Mutating a minibinder against a bacterial transposase domain

Our target is a bacterial transposase DDE domain-containing protein.

Target sequence: MKKTRFVSSDPELQLRGRLVRSLGALRKMLPGSFVERRRRCGRPNCRCADGQHLHSQYQLSVLAEGKLKTYNVPAAQAELVRHRVGLHRRFEKAAAMISALNLRRWLRQSKPREQ

Starting binder: MSEKRRLFAEEREAKFEILQKRYREIMKNGGSLSELKALKRLVMRELAIMDRMFRYLRKNDEDEEFYDALREIQQGYEDLLDEIFEEIARLEAQ

In silico complex, binder last:
């Protein structure tokens, strides 16, 4: 199905529009950093005690309101959380590209002095 | 949009409809974990195909119609993938 939309002839505005349209796929993003840690369980007879067969532990660390909070991620949710954090990384990249593009355009148009 | 690109987008749309129907069938039949994991892999493979095309298009392309078609398909795949992830997580937590 075709959609009617104004398309600028300016390559920068075309790129910006494409970046904005890429954001819809990212709406389930989670903030923070997803970390997998390999750890011993502390039991002397577990295979992990030799350091060669470590257990996986998953954490999500979020900086919110100036405070770092770390959450234990159950193994059953590890893949889900990893993916949603990845969506956030894609969002951050797109936002950085949009804002950098807008800054370049503003500098060209307004020619402000750098202090 | 070229004939080759139209066919590519149509193939991706048709595949999405098949995989979405498969998801609904799996869930109607009780939500088998092994079937959900198999479907997850197929959806992830399709998203990888889409990612390769987006990398190609970024540098040299002004075909807005093709770009928009791919982004709508991608949104559908990401939504489907997220539902599959949620169901797998729910089942593995039992």
């Amino acid at each position: 199905m075709k959609k009617t939309r104004f398309v600028s002839s300016d390559p920068e505005l075309q790129l910006r529009g494409r970046l904005v349209r890429s954001l819809g796929a990212l709406r389930k993003m989670l903030p923070g950093s997803f970390v997998e840690r390999r750890r011993r369980c502390g039991r002397p007879n577990c295979r992990c005690a030799d350091g060669q067969h470590l257990h996986s532990q998953y954490q999500l660390s979020v900086l919110a309101e100036g405070k770092l909070k770390t959450y234990n991620v159950p193994a059953a949710q590890a893949e889900l959380v990893r993916h949603r954090v990845g969506l956030h990384r894609r969002f951050e990249k797109a936002a950085a590209m949009i804002s950098a593009l807008n800054l370049r355009r503003w500098l060209r148009q307004s020619k402000p002095r750098e202090q | 949009m070229s004939e080759k690109r139209r066919l590519f987008a149509e193939e991706r749309e048709a595949k999405f409809e098949i995989l979405q129907k498969r998801y609904r069938e799996i869930m109607k039949n009780g939500g088998s974990l092994s079937e959900l994991k198999a479907l997850k892999r197929l959806v992830m493979r399709e998203l990888a195909i889409m990612d390769r095309m987006f990398r190609y298009l970024r540098k040299n392309d002004e075909d807005e119609e093709f770009y928009d078609a791919l982004r709508e398909i991608q949104q559908g795949y990401e939504d489907l993938l997220d539902e599959i992830f949620e169901e797998i997580a729910r089942l593995e937590a039992q």

Every structure and every effect on binding here comes from computation, and none has been measured.

Step 1. We begin with R71N, in the binder's third helix, where Arg71 rests against the target's Ser22 and sits near its like-charged Arg90. When R71N is modeled, the complex is destabilized. Asn71 hydrogen-bonds to the backbone of target Arg21, but the Ser22 contact goes, and the binder's Asp68 and Glu78 lose some packing. The long side chain's reach may matter more than its awkward charge. The starting design remains the parent, the design we mutate and compare against.

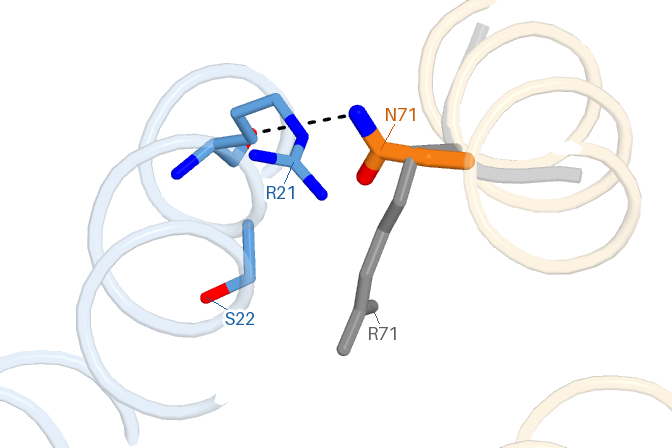
R71N beside target Arg21 and Ser22, with the old side chain gray, the new one orange and target residues blue. The close-ups each come from a single predicted structure, whose polar contacts are dashed; the text follows the consensus of the predictions, so the two can differ.

Step 2. Further along that helix comes F85L. Phe85 lies against the target's Glu79, Leu80 and His83. Bottom line on F85L: improved predicted binding. Leu85 touches the same residues, so the contacts alone don't explain the gain; perhaps a smaller, more flexible hydrophobic group settles in more easily. This variant becomes the parent.

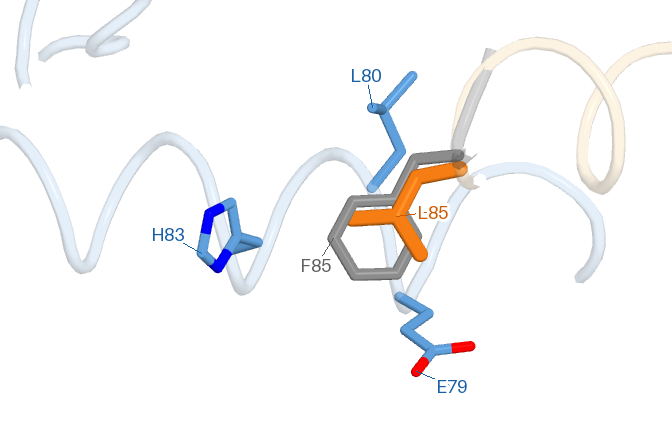
F85L with target Glu79, Leu80 and His83.

Step 3. K59R changes a residue in the binder's second helix that has no lasting contact with the target. The predicted interaction is essentially unaffected. Arg59 stays clear of the target too, although the binder's Gln75 now touches target Arg27. Trading positive side chains away from the contact surface seems to matter little, and we keep Lys59.

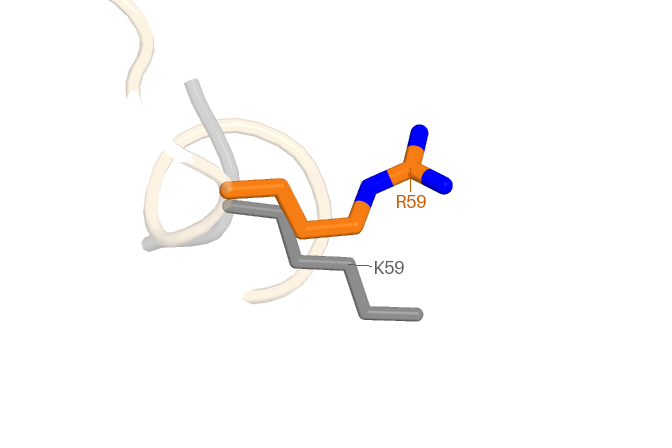
K59R, with no target residue near enough to draw.

Step 4. Now we take K40R and D82I together. Lys40, in the second helix, forms a salt bridge with target Glu79; Asp82, in the third, pairs with target Lys28 and Arg84. When both are modeled, the complex is stabilized. Arg40 keeps its bridge, while Ile82 nestles among the target's Lys28, Leu80, His83 and Arg84. That broader nonpolar contact may outweigh the bridges given up, including one from binder Glu86 to target Arg84, but we can't credit either mutation alone. Both go into the parent.

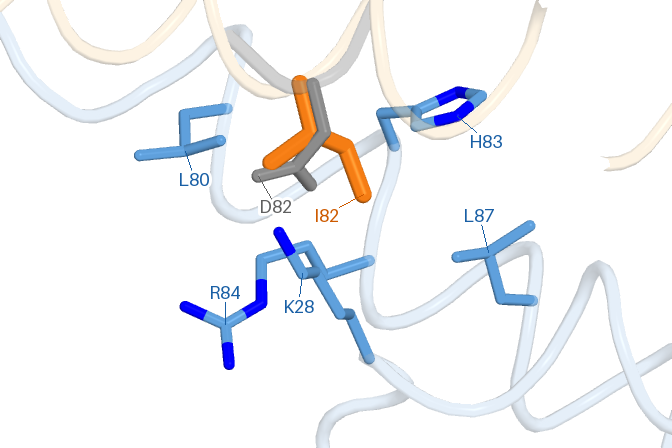
D82I with target Lys28, Leu80, His83, Arg84 and Leu87.

Step 5. Y67F removes a hydroxyl from the third helix. Tyr67 hydrogen-bonds to the backbone of target Arg18 and lies against both Arg18 and Arg21. Bottom line: poorer binding is predicted. Phe67 still touches Arg18, but the hydrogen bond and the Arg21 contact are gone, suggesting that the hydroxyl holds the ring in place. Tyr67 stays.

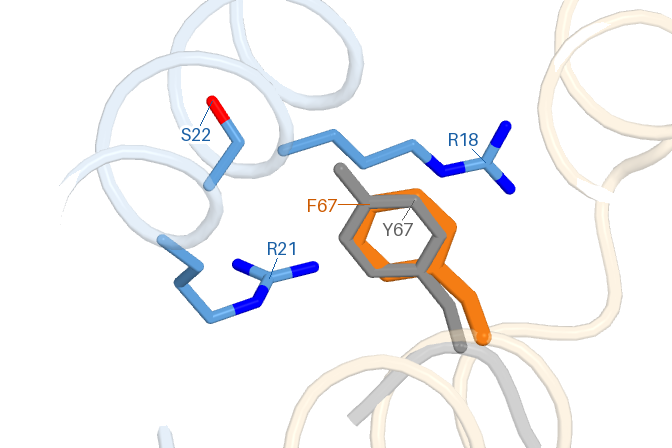
Y67F with target Arg18, Arg21 and Ser22.

Step 6. Y67R replaces the same tyrosine, bonded to target Arg18 and leaning on Arg21, with a charged chain. The modeled interaction suffers badly. Arg67 touches Arg18 but makes no hydrogen bond, and the binder's Asp61 and Gln74 lose their holds on target Arg18 and Ala25. Setting positive charge against positive charge probably compounds the loss of the tyrosine. We discard it.

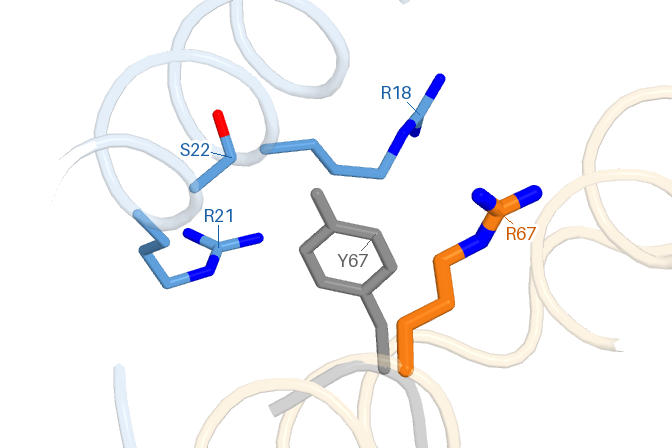
Y67R with target Arg18, Arg21 and Ser22.

Step 7. Next are D68E and I82E. The binder's Asp68 bridges to target Arg5 and Arg21, and Ile82 sits among target Lys28, Leu80, His83 and Arg84. When this pair is modeled, the complex is strongly destabilized. Glu68 keeps Arg5 but loses Arg21; Glu82 pairs with Arg84 but leaves Leu80 and His83. Binder Glu86 also gains bridges to Lys28 and Arg84, so extra charge pairs appear unable to make up for lost fit. Either mutation could be responsible, and neither is kept.

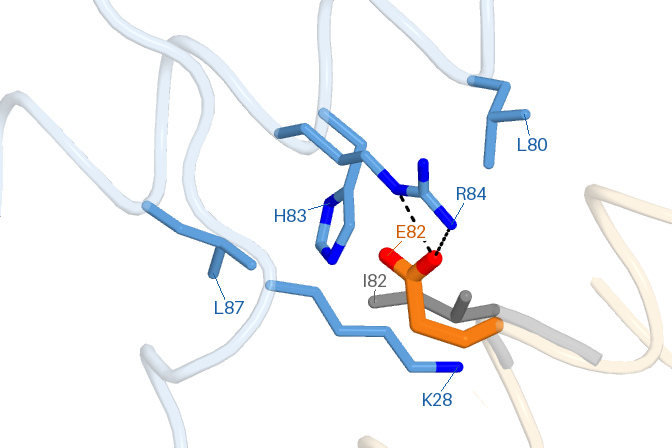
I82E with target Lys28, Leu80, His83, Arg84 and Leu87.

Step 8. Q74E and Q75N alter neighbors in the middle of the third helix. Both glutamines touch target Ala25, and Gln75 also touches Gly24. Bottom line: much poorer predicted binding. The variant can't be placed reliably on the target, so we have no new contacts to read. These small target residues allow a close approach, which an added charge or a shorter side chain might upset. Both glutamines stay.

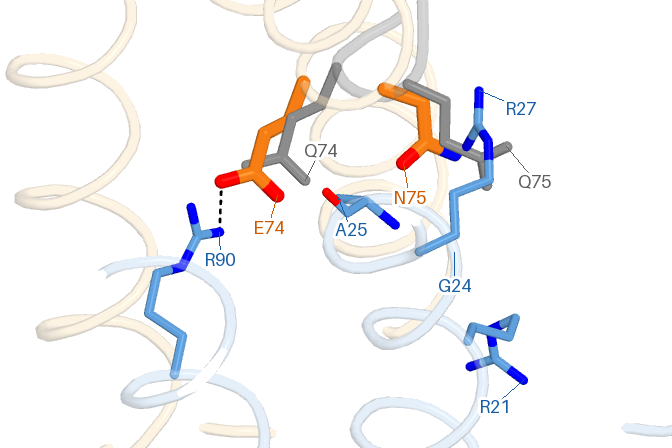
Q74E and Q75N with target Arg21, Gly24, Ala25, Arg27 and Arg90.

Step 9. We turn to E64K with E78I. The binder's Glu64 touches target Val7 and bridges to Arg18 and Arg21; Glu78 touches target Ala25, hydrogen-bonds to His83 and bridges to Arg90. The predicted interaction suffers severely, and no trustworthy binding arrangement emerges. Both mutations remove an acid facing arginine, and one reverses the charge, a plausible cause that we can't divide between them. The parent stands.

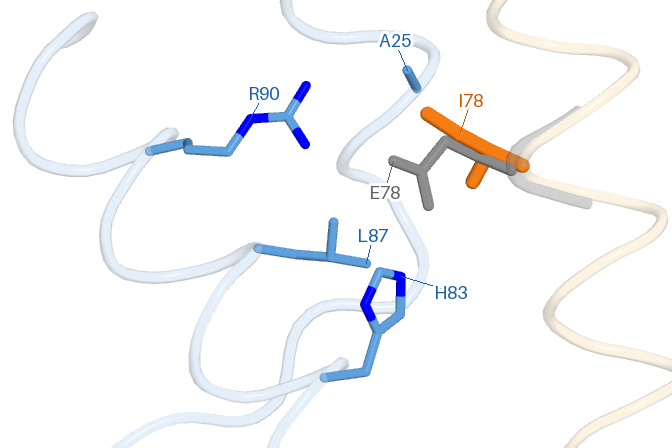
E78I, overlaid on the parent's pose, with target Ala25, His83, Leu87 and Arg90.

Step 10. Q74I changes only the binder glutamine at 74, which rests on target Ala25. When it is modeled, the complex is greatly destabilized, with no dependable placement of the binder. Branched isoleucine may fit this close approach poorly. Given step 8, the site may need a side chain that is both flexible and neutral. We retain Gln74.

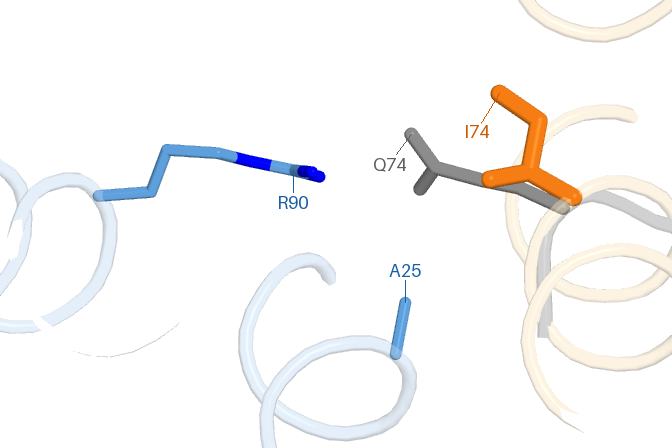
Q74I, overlaid on the parent's pose, with target Ala25 and Arg90.

Step 11. L81A trims a third-helix leucine that touches target His83. Bottom line: binding is expected to be far poorer. The binder's position becomes uncertain, a large effect for so modest a contact. Leu81 may also brace the binder's own helices, though that is an inference. It stays.

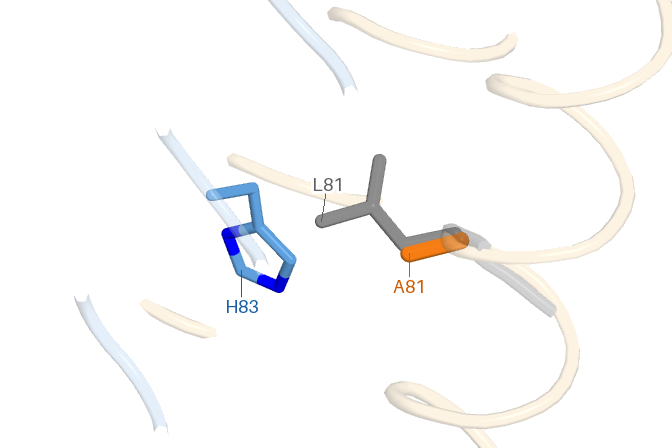
L81A, overlaid on the parent's pose, with target His83.

Step 12. E78V comes with A89I. Binder Glu78 engages target Ala25, His83 and Arg90, while Ala89 sits against target Gln77. The computed interaction suffers. The binder adopts a different pose, with Val78 against target Ser22 and Ile89 against target Met97 and Arg104. Losing the acid's polar partners, crowding the alanine's spot, or both, could dislodge it. We carry neither forward.

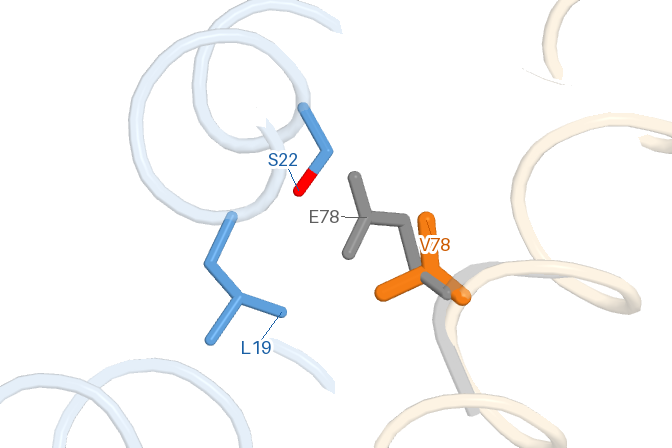
E78V, with the old binder overlaid on the new pose, beside target Leu19 and Ser22.

Step 13. E92P falls near the binder's C-terminus, where Glu92 touches target Ala76. When E92P is modeled, the complex is destabilized. Pro92 makes no persistent contact with the target. Proline lacks the backbone NH that a helix needs, so it probably frays this end as well. Glu92 remains.

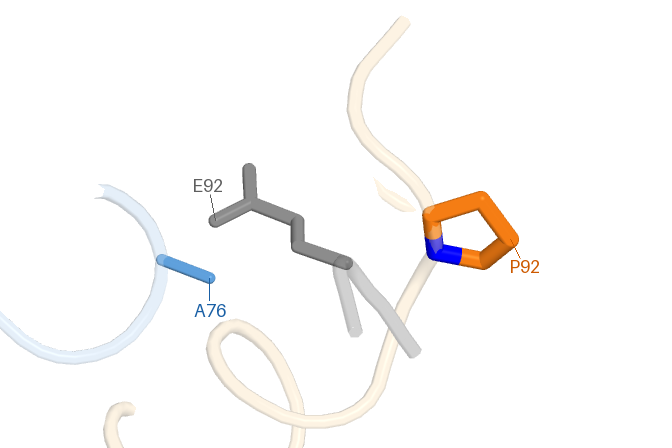
E92P with target Ala76.

Step 14. E86G removes a third-helix side chain that lies against target Leu80. Bottom line: a steep drop in predicted binding, with no convincing docked arrangement. Glycine offers Leu80 no side chain to rest against and tends to loosen helices, and either effect could contribute. The parent is unchanged.

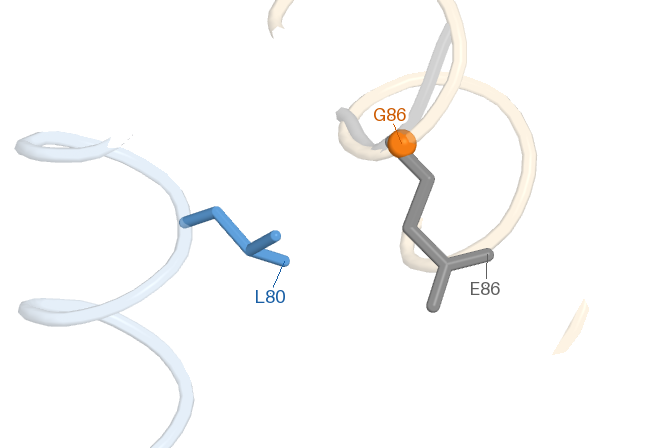
E86G, overlaid on the parent's pose, with target Leu80.

Step 15. Here we combine R40E and E86W. Binder Arg40 bridges to target Glu79, and Glu86 touches target Leu80. The modeled interaction suffers heavily, again leaving the binder's position unresolved. Glu40 would face another acid, and tryptophan may be too bulky beside Leu80, but this step can't separate those explanations. We drop both.

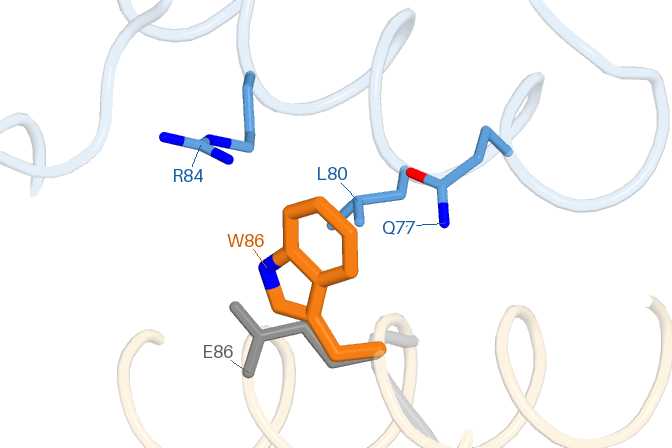
E86W, overlaid on the parent's pose, with target Gln77, Leu80 and Arg84.

Step 16. R58I sits at the end of the binder's second helix, where the parent's Arg58 has no consistent target contact. When R58I is modeled, the complex is stabilized. Ile58 lies against target Arg18 and Leu19, and its backbone hydrogen-bonds to Arg18. Elsewhere, binder Asp79 gains a bridge to target Lys28, while Glu64 and Glu78 give up some packing. Shedding a positive charge probably lets this corner approach the basic target, with isoleucine supplying a nonpolar partner for Leu19. This is our new parent.

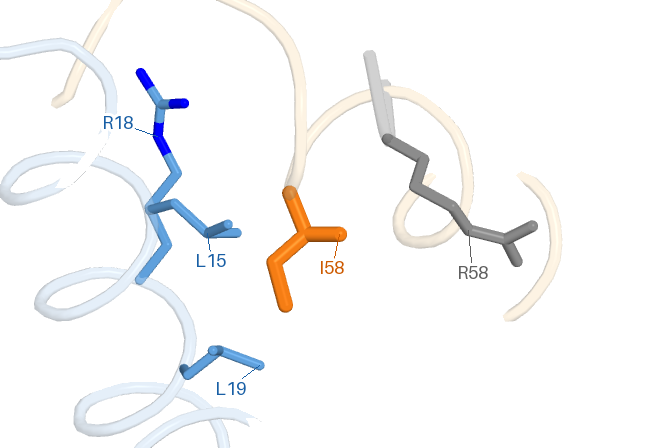
R58I with target Leu15, Arg18 and Leu19.

Step 17. D79L replaces the third-helix aspartate that bridges to target Arg27 and Lys28. Bottom line: much weaker predicted binding. Leu79 only grazes Arg27, and a new hydrogen bond from binder Gln75 to that arginine doesn't compensate. This spot seems to want a countercharge and to offer leucine little to bury against. We keep Asp79.

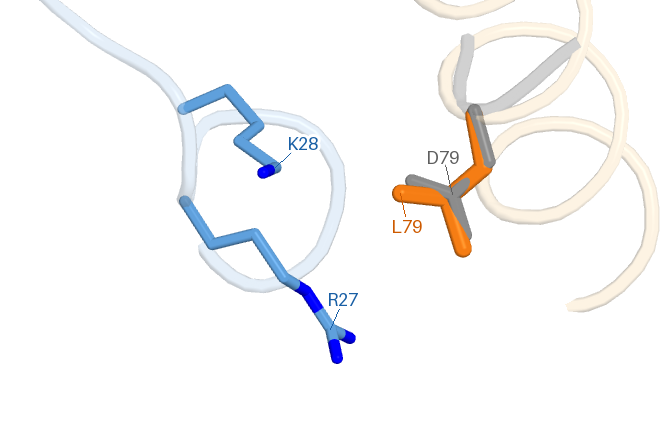
D79L with target Arg27 and Lys28.

Step 18. We revisit Y67F in the present parent, where Tyr67 still bonds to the backbone of target Arg18 and touches Arg18 and Arg21. The predicted interaction suffers, this time greatly. Phe67 retains only its packing against Arg18, and binder Gln74 slips off target Ala25. The same result in a second background strengthens the case for the hydroxyl. Tyr67 stays.

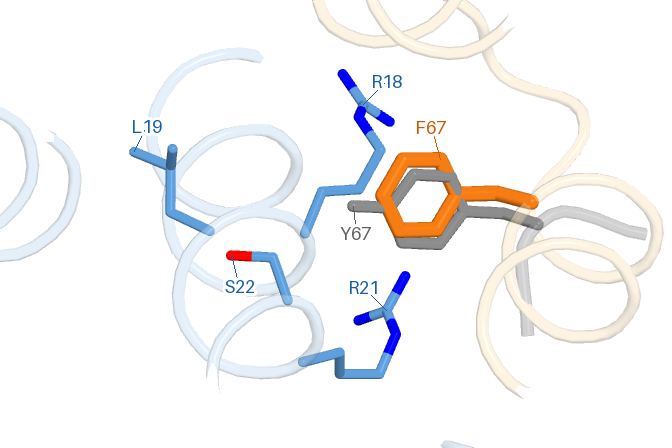
Y67F with target Arg18, Leu19, Arg21 and Ser22.

The best design overall is the one from step 16, carrying K40R, R58I, D82I and F85L. Its interface is modeled with confidence, and its predicted binding is far better than that of the starting design.

Final binder: MSEKRRLFAEEREAKFEILQKRYREIMKNGGSLSELKALRRLVMRELAIMDRMFRYLIKNDEDEEFYDALREIQQGYEDLLIEILEEIARLEAQ

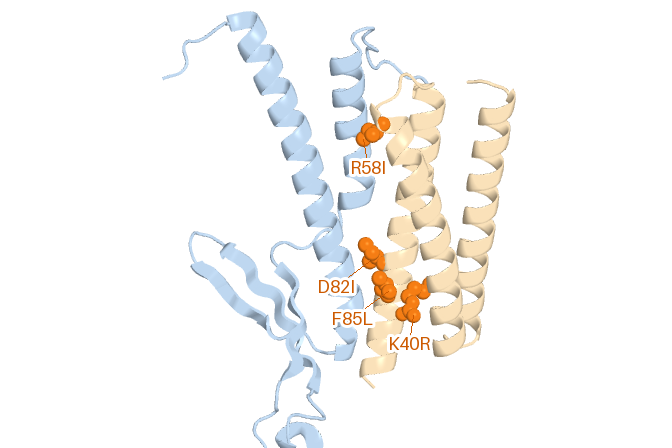
The whole final complex, with the target pale blue, the binder pale orange and side chains that differ from the start as orange spheres.

So what does this target want? The predictions favor a long, intact helix that presents acids to its basic surface: binder Glu64 and Asp68 toward target Arg18 and Arg21, Glu78 toward His83 and Arg90, and Asp79 toward Arg27 and Lys28. Of these, only Asp79 was changed alone. They also favor binder Tyr67, hydroxyl included, against the target's Arg18, a long side chain at 71, and glutamines at 74 and 75 over the target's Ala25, with firmer evidence for 74.

Medium-sized aliphatic side chains are favored at binder position 58, beside target Leu19, and at 81, 82 and 85, around target His83 and Leu80. A positive residue at binder 40 suits target Glu79, though the evidence for 40 and 82 comes from paired mutations. The predictions argue against positive charge facing target Arg18, against swapping the acids at binder 78 and 79 for hydrophobic residues, against shrinking Leu81, and against glycine or proline where the helix meets the target at 86 and 92.